The target was the 50S ribosomal protein L7ae-like protein from Bacillota.

Target sequence: MLSKIDPNSRFVGFKQSKRAIENGDASCAYIAEDCEPQMRQYLETLCRNHNVKIEYLPTMKQLGTECGIEVDAAVAVIRQSH

Starting antibody Fv, numbered sequentially along each chain: VH: EVQLVQSGAEVKKPGESLKISCKGSGYSSTSYMIGWVRQMPGKGLEWMGIIHLGGRKKRYSPSFQGQVTISADKSISTAYLQWSSLKASDTAMYYCARGPDDTTSLPFWGQGTLVTVSS VL: DIQMTQSPSSLSASVGDRVTITCRASQSIDDFLNWYQQKPGKAPKLLIYAGDFLQSGVPSRFSGSGSGTDFTLTISSLQPEDFATYYCQQDESEPFTFGQGTKVEVK

Predicted starting complex, target first:
Amino acid sequence: MLSKIDPNSRFVGFKQSKRAIENGDASCAYIAEDCEPQMRQYLETLCRNHNVKIEYLPTMKQLGTECGIEVDAAVAVIRQSH
Amino acid sequence: EVQLVQSGAEVKKPGESLKISCKGSGYSSTSYMIGWVRQMPGKGLEWMGIIHLGGRKKRYSPSFQGQVTISADKSISTAYLQWSSLKASDTAMYYCARGPDDTTSLPFWGQGTLVTVSS
Amino acid sequence: DIQMTQSPSSLSASVGDRVTITCRASQSIDDFLNWYQQKPGKAPKLLIYAGDFLQSGVPSRFSGSGSGTDFTLTISSLQPEDFATYYCQQDESEPFTFGQGTKVEVK
């Protein structure tokens, strides 16, 4: 559950999530099923190539809400701990 | 459908104050950031800064820090740009814009507010 | 601040031409580069984000490429409605600076 995870141990949004996955800083990615198909496919491929586990949420609205932000979000990732 | 509606054109004299607005509609929780972009007559686009609609975070381009104030009223989904003392060099078109999420790309733009400052 | 330099500043083209506009960043911005189209008297319109992602509703004749410091916007077959000014913008780090623009004019 994203909402139970320490806000400081996650990255929210495409830019931060992409960078975290590429740098090996992500343990899990949460992807909204209703995000743009091109972005969804890109994120899925990126996660696969970096061996990052994928969890899905039904909507960008739910993902944003669970991250405690007032905007929709297509993706968030859980930080790889030190 | 997301819409950003800006306040009307302004004609002002140097030294006067001004506050222009950008009201969002067709949205419930799809955007929390409103950006402001200046375009001087015949010139390119300049990123001025950004604000969360809740008024909690705002960031300015160094070129605009101390020159304008960005603010918001979440209860009416409105962002503001204001000057305490206008200069002739503030004459420009001012756009508000926002994204659908925590990205900084700007798919949604207001129609612009033309501000003319002349003596 | 990251400086964004577009080339050319203007160009003349005919309908059907392949048009290429480049944008160079003063330091690496990974692929965090947006492209906008602006017609006189109108607000800018987002075409491309994150280097090569096509914004919803934008015709597929528009494409973006590049990463790091060098980026390209390509219009594969120019249409009458494509005569406009085009801007790149980096959104890797604040301030999210724009290029100076490229005007595409009818030949």

All structures and binding outcomes described here were computed, not measured.

Trial 1 applied light-chain p.Phe53Leu + p.Asp91Ser to the starting design. Phe53, in CDR-L2, had rested against target Gln38, Met39 and Tyr42, while Asp91, in CDR-L3, had made a backbone hydrogen bond to target Lys15. The modelled interface improved, and the pair entered the baseline. Leu53 touched only target Tyr42, and Ser91 kept the backbone bond. Light-chain Glu92 gained a backbone bond to target Lys15, while light-chain Leu54 lost its bond to target Gln38. Neither substitution could be credited separately.

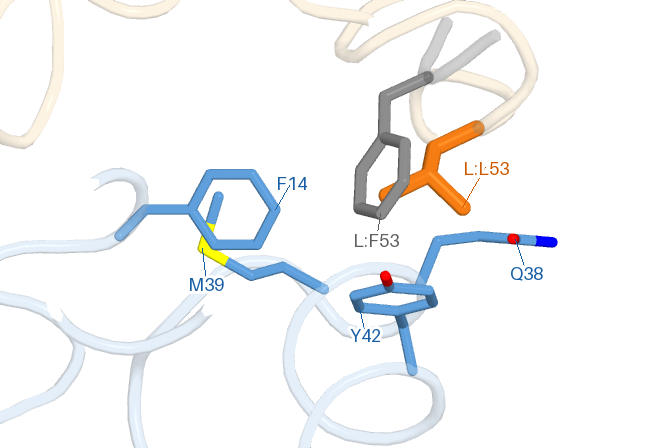
Light-chain p.Phe53Leu, with the old side chain in gray, the new one in orange, and target Phe14, Gln38, Met39 and Tyr42 in blue. In every panel, a dashed line is a polar contact in that particular model; the discussion ignores those that don't recur across predictions.

Trial 2 made light-chain p.Asp52Ser in CDR-L2, where the aspartate had no lasting contact with the target. Computed binding went up, and the substitution was kept. Serine made no lasting contact either, but the backbone bond from light-chain Leu54 to target Gln38 returned. Removing the charge may have helped the loop settle.

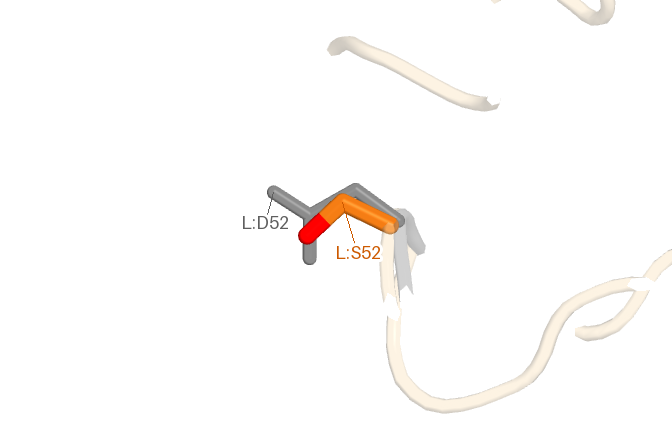
Light-chain p.Asp52Ser, with no target residue near enough to be drawn.

Trial 3 tested heavy-chain p.Asp102Ile in CDR-H3. The aspartate had lain against target Lys15 and hydrogen-bonded to its backbone. The calculation disfavored the substitution, which was dropped. Ile102 found no stable partner, and the losses elsewhere included the backbone bond between heavy-chain Asp101 and target Asp72 and the contact of heavy-chain Thr104 with target Phe14. An isoleucine side chain cannot hydrogen-bond, so the loop had probably lost a polar anchor.

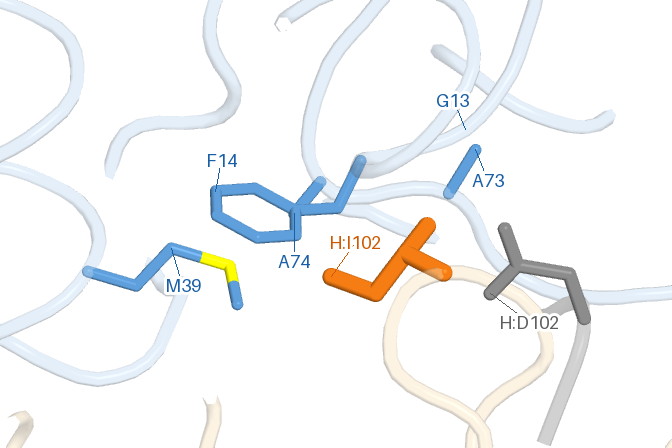
Heavy-chain p.Asp102Ile near target Gly13, Phe14, Met39, Ala73 and Ala74, with the old binder overlaid on the new pose.

Trial 4 introduced light-chain p.Gln55Phe in CDR-L2, where glutamine had only grazed target Glu36. The substitution was favored by the calculation and joined the baseline. Phe55 packed against that glutamate, and light-chain Phe32 reached target Arg19, although heavy-chain Asp101 and Thr104 lost their respective contacts with target Asp72 and Phe14. The broad ring plausibly covered the glutamate's carbon atoms better than glutamine had.

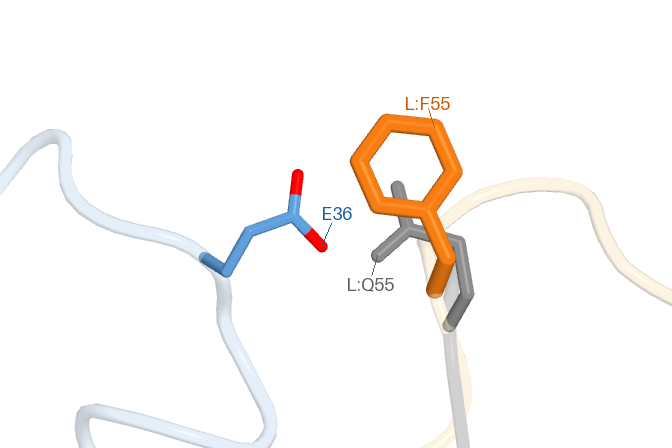
Light-chain p.Gln55Phe beside target Glu36.

Trial 5 examined heavy-chain p.Tyr32Arg in CDR-H1. The tyrosine had hydrogen-bonded to target Asp72. Computed binding was essentially unchanged, so the baseline stood. Arg32 lay against the same aspartate and formed a salt bridge with it, while heavy-chain Gly55 lost its backbone bond to target Glu70. The new charge pair apparently did no more than replace the bonds given up.

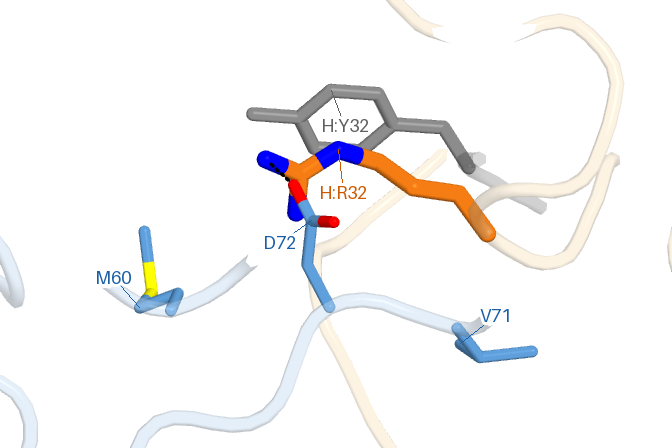
Heavy-chain p.Tyr32Arg with target Met60, Val71 and Asp72.

Trial 6 combined light-chain p.Phe32Pro + p.Tyr49Arg. Phe32, in CDR-L1, had contacted target Phe14, Lys15, Lys18 and Arg19. Framework Tyr49 had covered target Glu36 and Met39 and hydrogen-bonded to the methionine's backbone. The modelled interface deteriorated sharply, and both substitutions were discarded. The binder could no longer be placed reliably, so no new contacts could be assigned. Lost aromatic packing was a likely cause, perhaps with loop distortion from proline, but the two effects could not be separated.

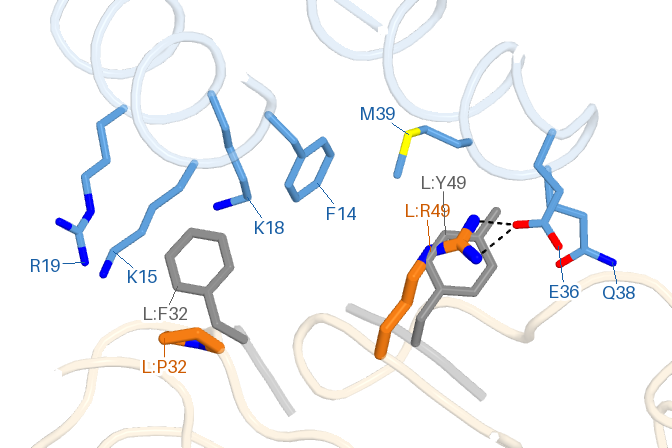
Light-chain p.Phe32Pro + p.Tyr49Arg among target Phe14, Lys15, Lys18, Arg19, Glu36 and Met39.

Trial 7 made light-chain p.Leu53Lys. In the current baseline, the leucine had nestled against target Gln38, Met39 and Tyr42. Computed binding went down steeply, and leucine was retained. Lys53 still reached target Gln38 and Tyr42 but not Met39, and heavy-chain Ser31 came away from target Val71. Placing a charge on this largely nonpolar helical patch probably cost hydration without supplying a counter-charge.

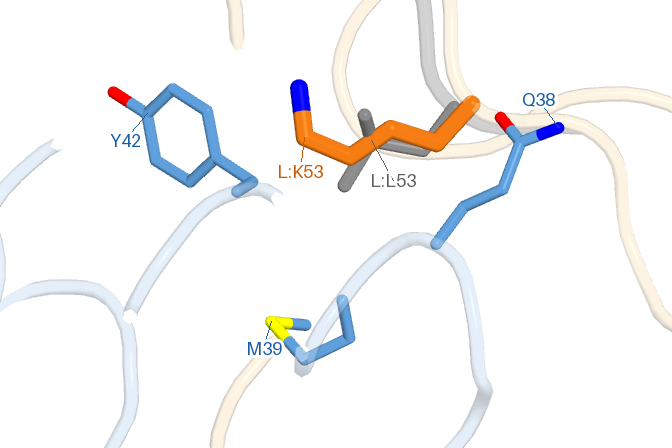
Light-chain p.Leu53Lys with target Gln38, Met39 and Tyr42.

Trial 8 tested light-chain p.Asp31Gly in CDR-L1, where the aspartate had formed a salt bridge with target Lys18. The calculation showed no real preference, and glycine was not adopted. Gly31 had no persistent contact. At target Glu70, packing by heavy-chain His52 appeared and the backbone bond from heavy-chain Gly55 disappeared. The salt bridge seemed to have contributed little, as is common for charge pairs exposed to water.

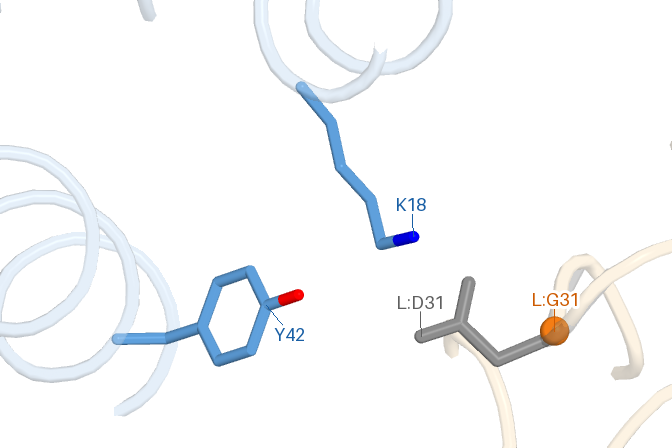
Light-chain p.Asp31Gly near target Lys18 and Tyr42.

Trial 9 applied light-chain p.Leu53Glu, replacing the leucine that lay against target Gln38, Met39 and Tyr42. The calculation strongly disfavored it, and the baseline stayed. Glu53 touched only target Tyr42. Light-chain Tyr49 and Ser56 lost contacts with target Glu36, and light-chain Ala50 left target Phe14, though heavy-chain Asp101 gained a bond to the backbone of target Ala74. Together with the lysine result, this suggested that the patch tolerated neither sign of charge.

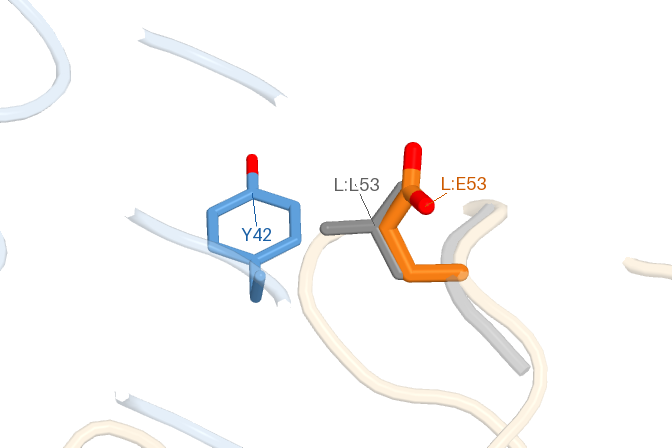
Light-chain p.Leu53Glu beside target Tyr42, with the old binder overlaid on the new pose.

Trial 10 combined heavy-chain p.Gly54Val + light-chain p.Asp31Leu. The glycine, in CDR-H2, had just brushed target Glu70, and the aspartate had paired with target Lys18. Computed binding stayed about level, and neither substitution was kept. Leu31 packed against target Phe14, Lys18 and Tyr42, whereas Val54 found no regular partner. Heavy-chain Gly55 lost its bond to target Glu70, and light-chain Phe32 withdrew from target Lys18 and Arg19. Gains and losses may have cancelled.

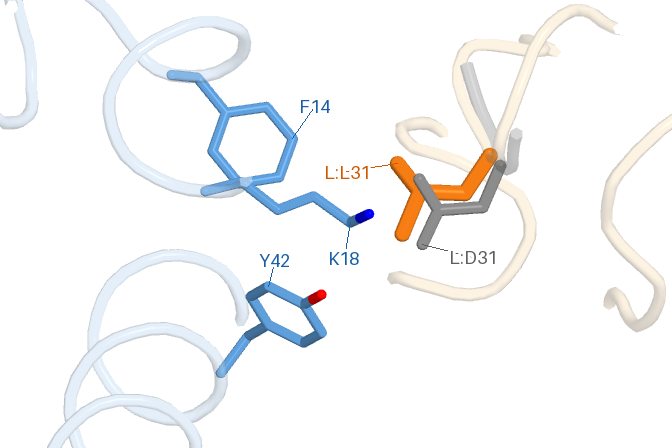
Light-chain p.Asp31Leu with target Phe14, Lys18 and Tyr42.

Trial 11 examined heavy-chain p.Ser31Gly in CDR-H1. The serine had touched target Val71 and shared a backbone-to-backbone hydrogen bond with target Asp72. The modelled interface was about as good as before, and serine stayed. Gly31 only skimmed target Glu70, Val71 and Asp72. The contacts did not explain why this loosening cost so little.

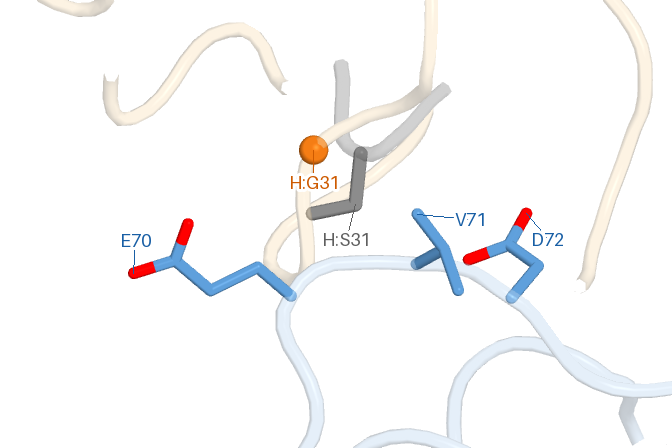
Heavy-chain p.Ser31Gly alongside target Glu70, Val71 and Asp72.

Trial 12 made light-chain p.Ser56Ala in CDR-L2, where serine had hydrogen-bonded to target Glu36 through both backbone and side chain. Computed binding hardly moved, leaving the baseline as it was. Ala56 kept the backbone bond and met target Pro37, while light-chain Tyr49 gained a hydrogen bond to target Glu36. These additions may have made up for the missing hydroxyl.

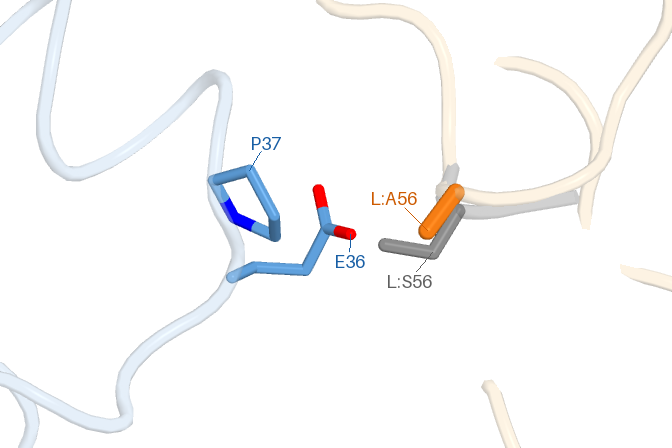
Light-chain p.Ser56Ala with target Glu36 and Pro37.

Trial 13 tested light-chain p.Asp31Ile, again replacing the salt-bridge partner of target Lys18. The modelled interface improved, and isoleucine was carried forward. Ile31 packed against target Phe14, Lys18 and Tyr42, while light-chain Phe32 lost touch with target Arg19. A nonpolar side chain probably suited the aromatic rings and the lysine's hydrocarbon stem, offering packing that glycine could not. Leucine had reached the same residues without a net gain, so either isoleucine's shape mattered or the accompanying heavy-chain substitution had masked a benefit.

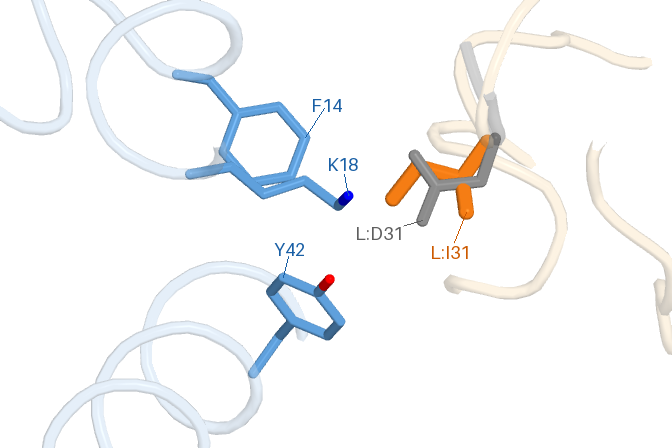
Light-chain p.Asp31Ile with target Phe14, Lys18 and Tyr42.

Trial 14 introduced heavy-chain p.His52Arg in CDR-H2, where histidine had leaned on target Val71. The calculation was indifferent, and histidine remained. Arg52 touched the same valine and formed no salt bridge, so its added length and charge apparently went unused.

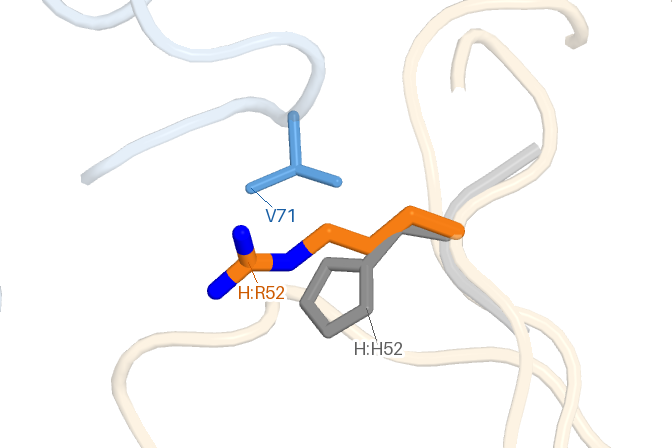
Heavy-chain p.His52Arg beside target Val71.

Trial 15 applied light-chain p.Ser56Asn to the serine whose backbone and hydroxyl had bonded to target Glu36. Computed binding remained much the same, and the substitution was set aside. Like alanine, Asn56 preserved the backbone bond and rested against target Pro37. The backbone therefore seemed to matter more here than the choice among these small side chains.

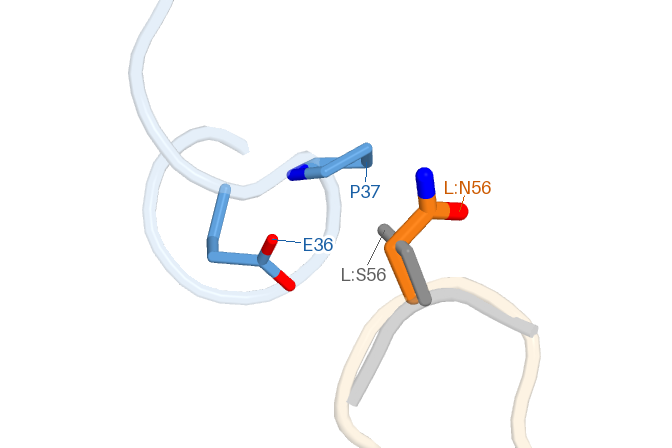
Light-chain p.Ser56Asn with target Glu36 and Pro37.

Trial 16 paired heavy-chain p.Asp101His + p.Thr104Glu in CDR-H3. Asp101 had touched target Val71, while Thr104 had no consistent contact. The modelled interface neither improved nor deteriorated appreciably, and the pair was not kept. His101 made only glancing contact with target Asp72, Glu104 formed a salt bridge with target Lys15, and light-chain Phe32 lost target Lys18. Any benefit from the bridge may have been offset by the lost packing.

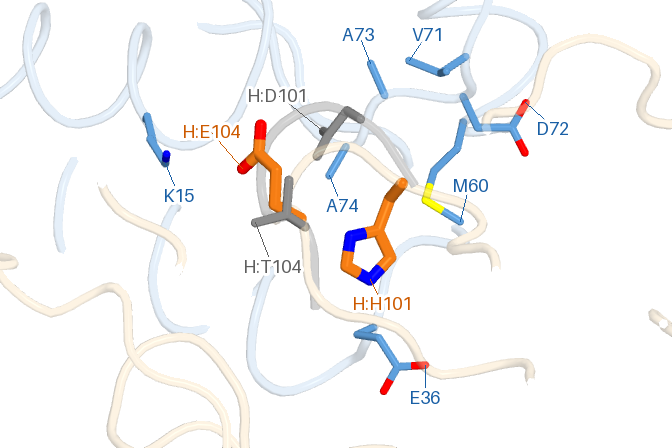
Heavy-chain p.Asp101His + p.Thr104Glu near target Lys15, Glu36, Val71 and Asp72.

Trial 17 combined heavy-chain p.Ser31Tyr + light-chain p.Leu53Phe. The serine had contacted target Glu70 and Val71 and shared a backbone bond with target Asp72, while the leucine had lain against target Gln38 and Tyr42. Computed binding went down, and both were dropped. Tyr31 kept the packing but not the bond. Phe53 spread across target Phe14, Gln38, Met39 and Tyr42, yet light-chain Phe32, Tyr49 and Ala50 lost interactions with target Lys18, Met39 and Phe14, respectively. The larger rings may have displaced their neighbors, although neither could be blamed alone.

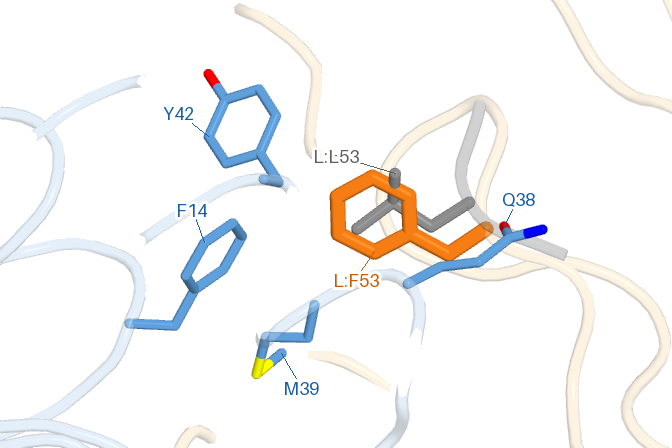
Light-chain p.Leu53Phe with target Phe14, Gln38, Met39 and Tyr42.

The best design was the baseline from trial 13, carrying light-chain p.Asp31Ile + p.Asp52Ser + p.Phe53Leu + p.Gln55Phe + p.Asp91Ser. The calculation favored it by a wide margin over the start, and its interface was predicted with confidence.

Final sequence: VH: EVQLVQSGAEVKKPGESLKISCKGSGYSSTSYMIGWVRQMPGKGLEWMGIIHLGGRKKRYSPSFQGQVTISADKSISTAYLQWSSLKASDTAMYYCARGPDDTTSLPFWGQGTLVTVSS VL: DIQMTQSPSSLSASVGDRVTITCRASQSIDIFLNWYQQKPGKAPKLLIYAGSLLFSGVPSRFSGSGSGTDFTLTISSLQPEDFATYYCQQSESEPFTFGQGTKVEVK

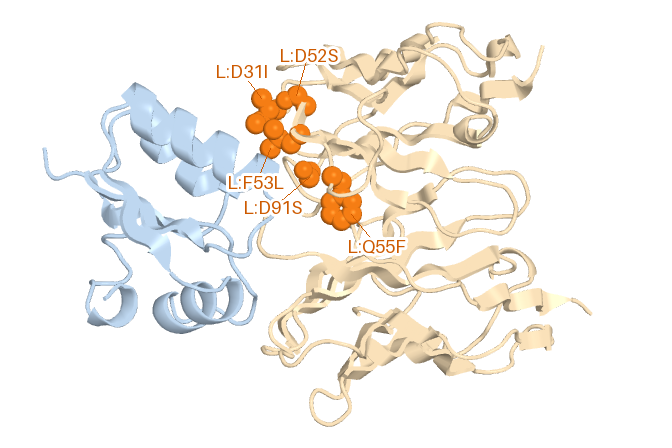
The whole final complex, with the target in pale blue, the binder in pale orange, and side chains that differ from the start as orange spheres.

Overall, the predictions favored nonpolar coverage of the target's helical face around Phe14, Met39 and Tyr42. Light-chain Ile31 and Leu53 supplied aliphatic packing, alongside small Ala50 and aromatic Phe32 and Tyr49 of the same chain. An aromatic ring at light-chain position 55, against target Glu36, was also favored, as was serine over aspartate at light-chain position 52.

Polar contacts surrounded this patch. The backbones of light-chain Leu54 and Ser56 bonded to target Gln38 and Glu36, respectively, and those of light-chain Ser91 and Glu92 to target Lys15. Acidic light-chain Asp30 paired with target Lys18 and Arg19, and light-chain Glu92 with the latter. Heavy-chain Asp102, bonded to the backbone of target Phe14 in the final model, appeared to need its hydrogen-bonding side chain. Heavy-chain Ser31, His52, Arg98 and Asp101 met the target's Glu70–Asp72 loop, where no nearby substitution brought a predicted gain.

The predictions argued against a charge at light-chain position 53, isoleucine at heavy-chain position 102, replacing light-chain Phe32 and Tyr49 together, and placing rings at both heavy-chain position 31 and light-chain position 53. They favored well-fitted packing with the polar anchors preserved, and showed no net reward for added salt bridges.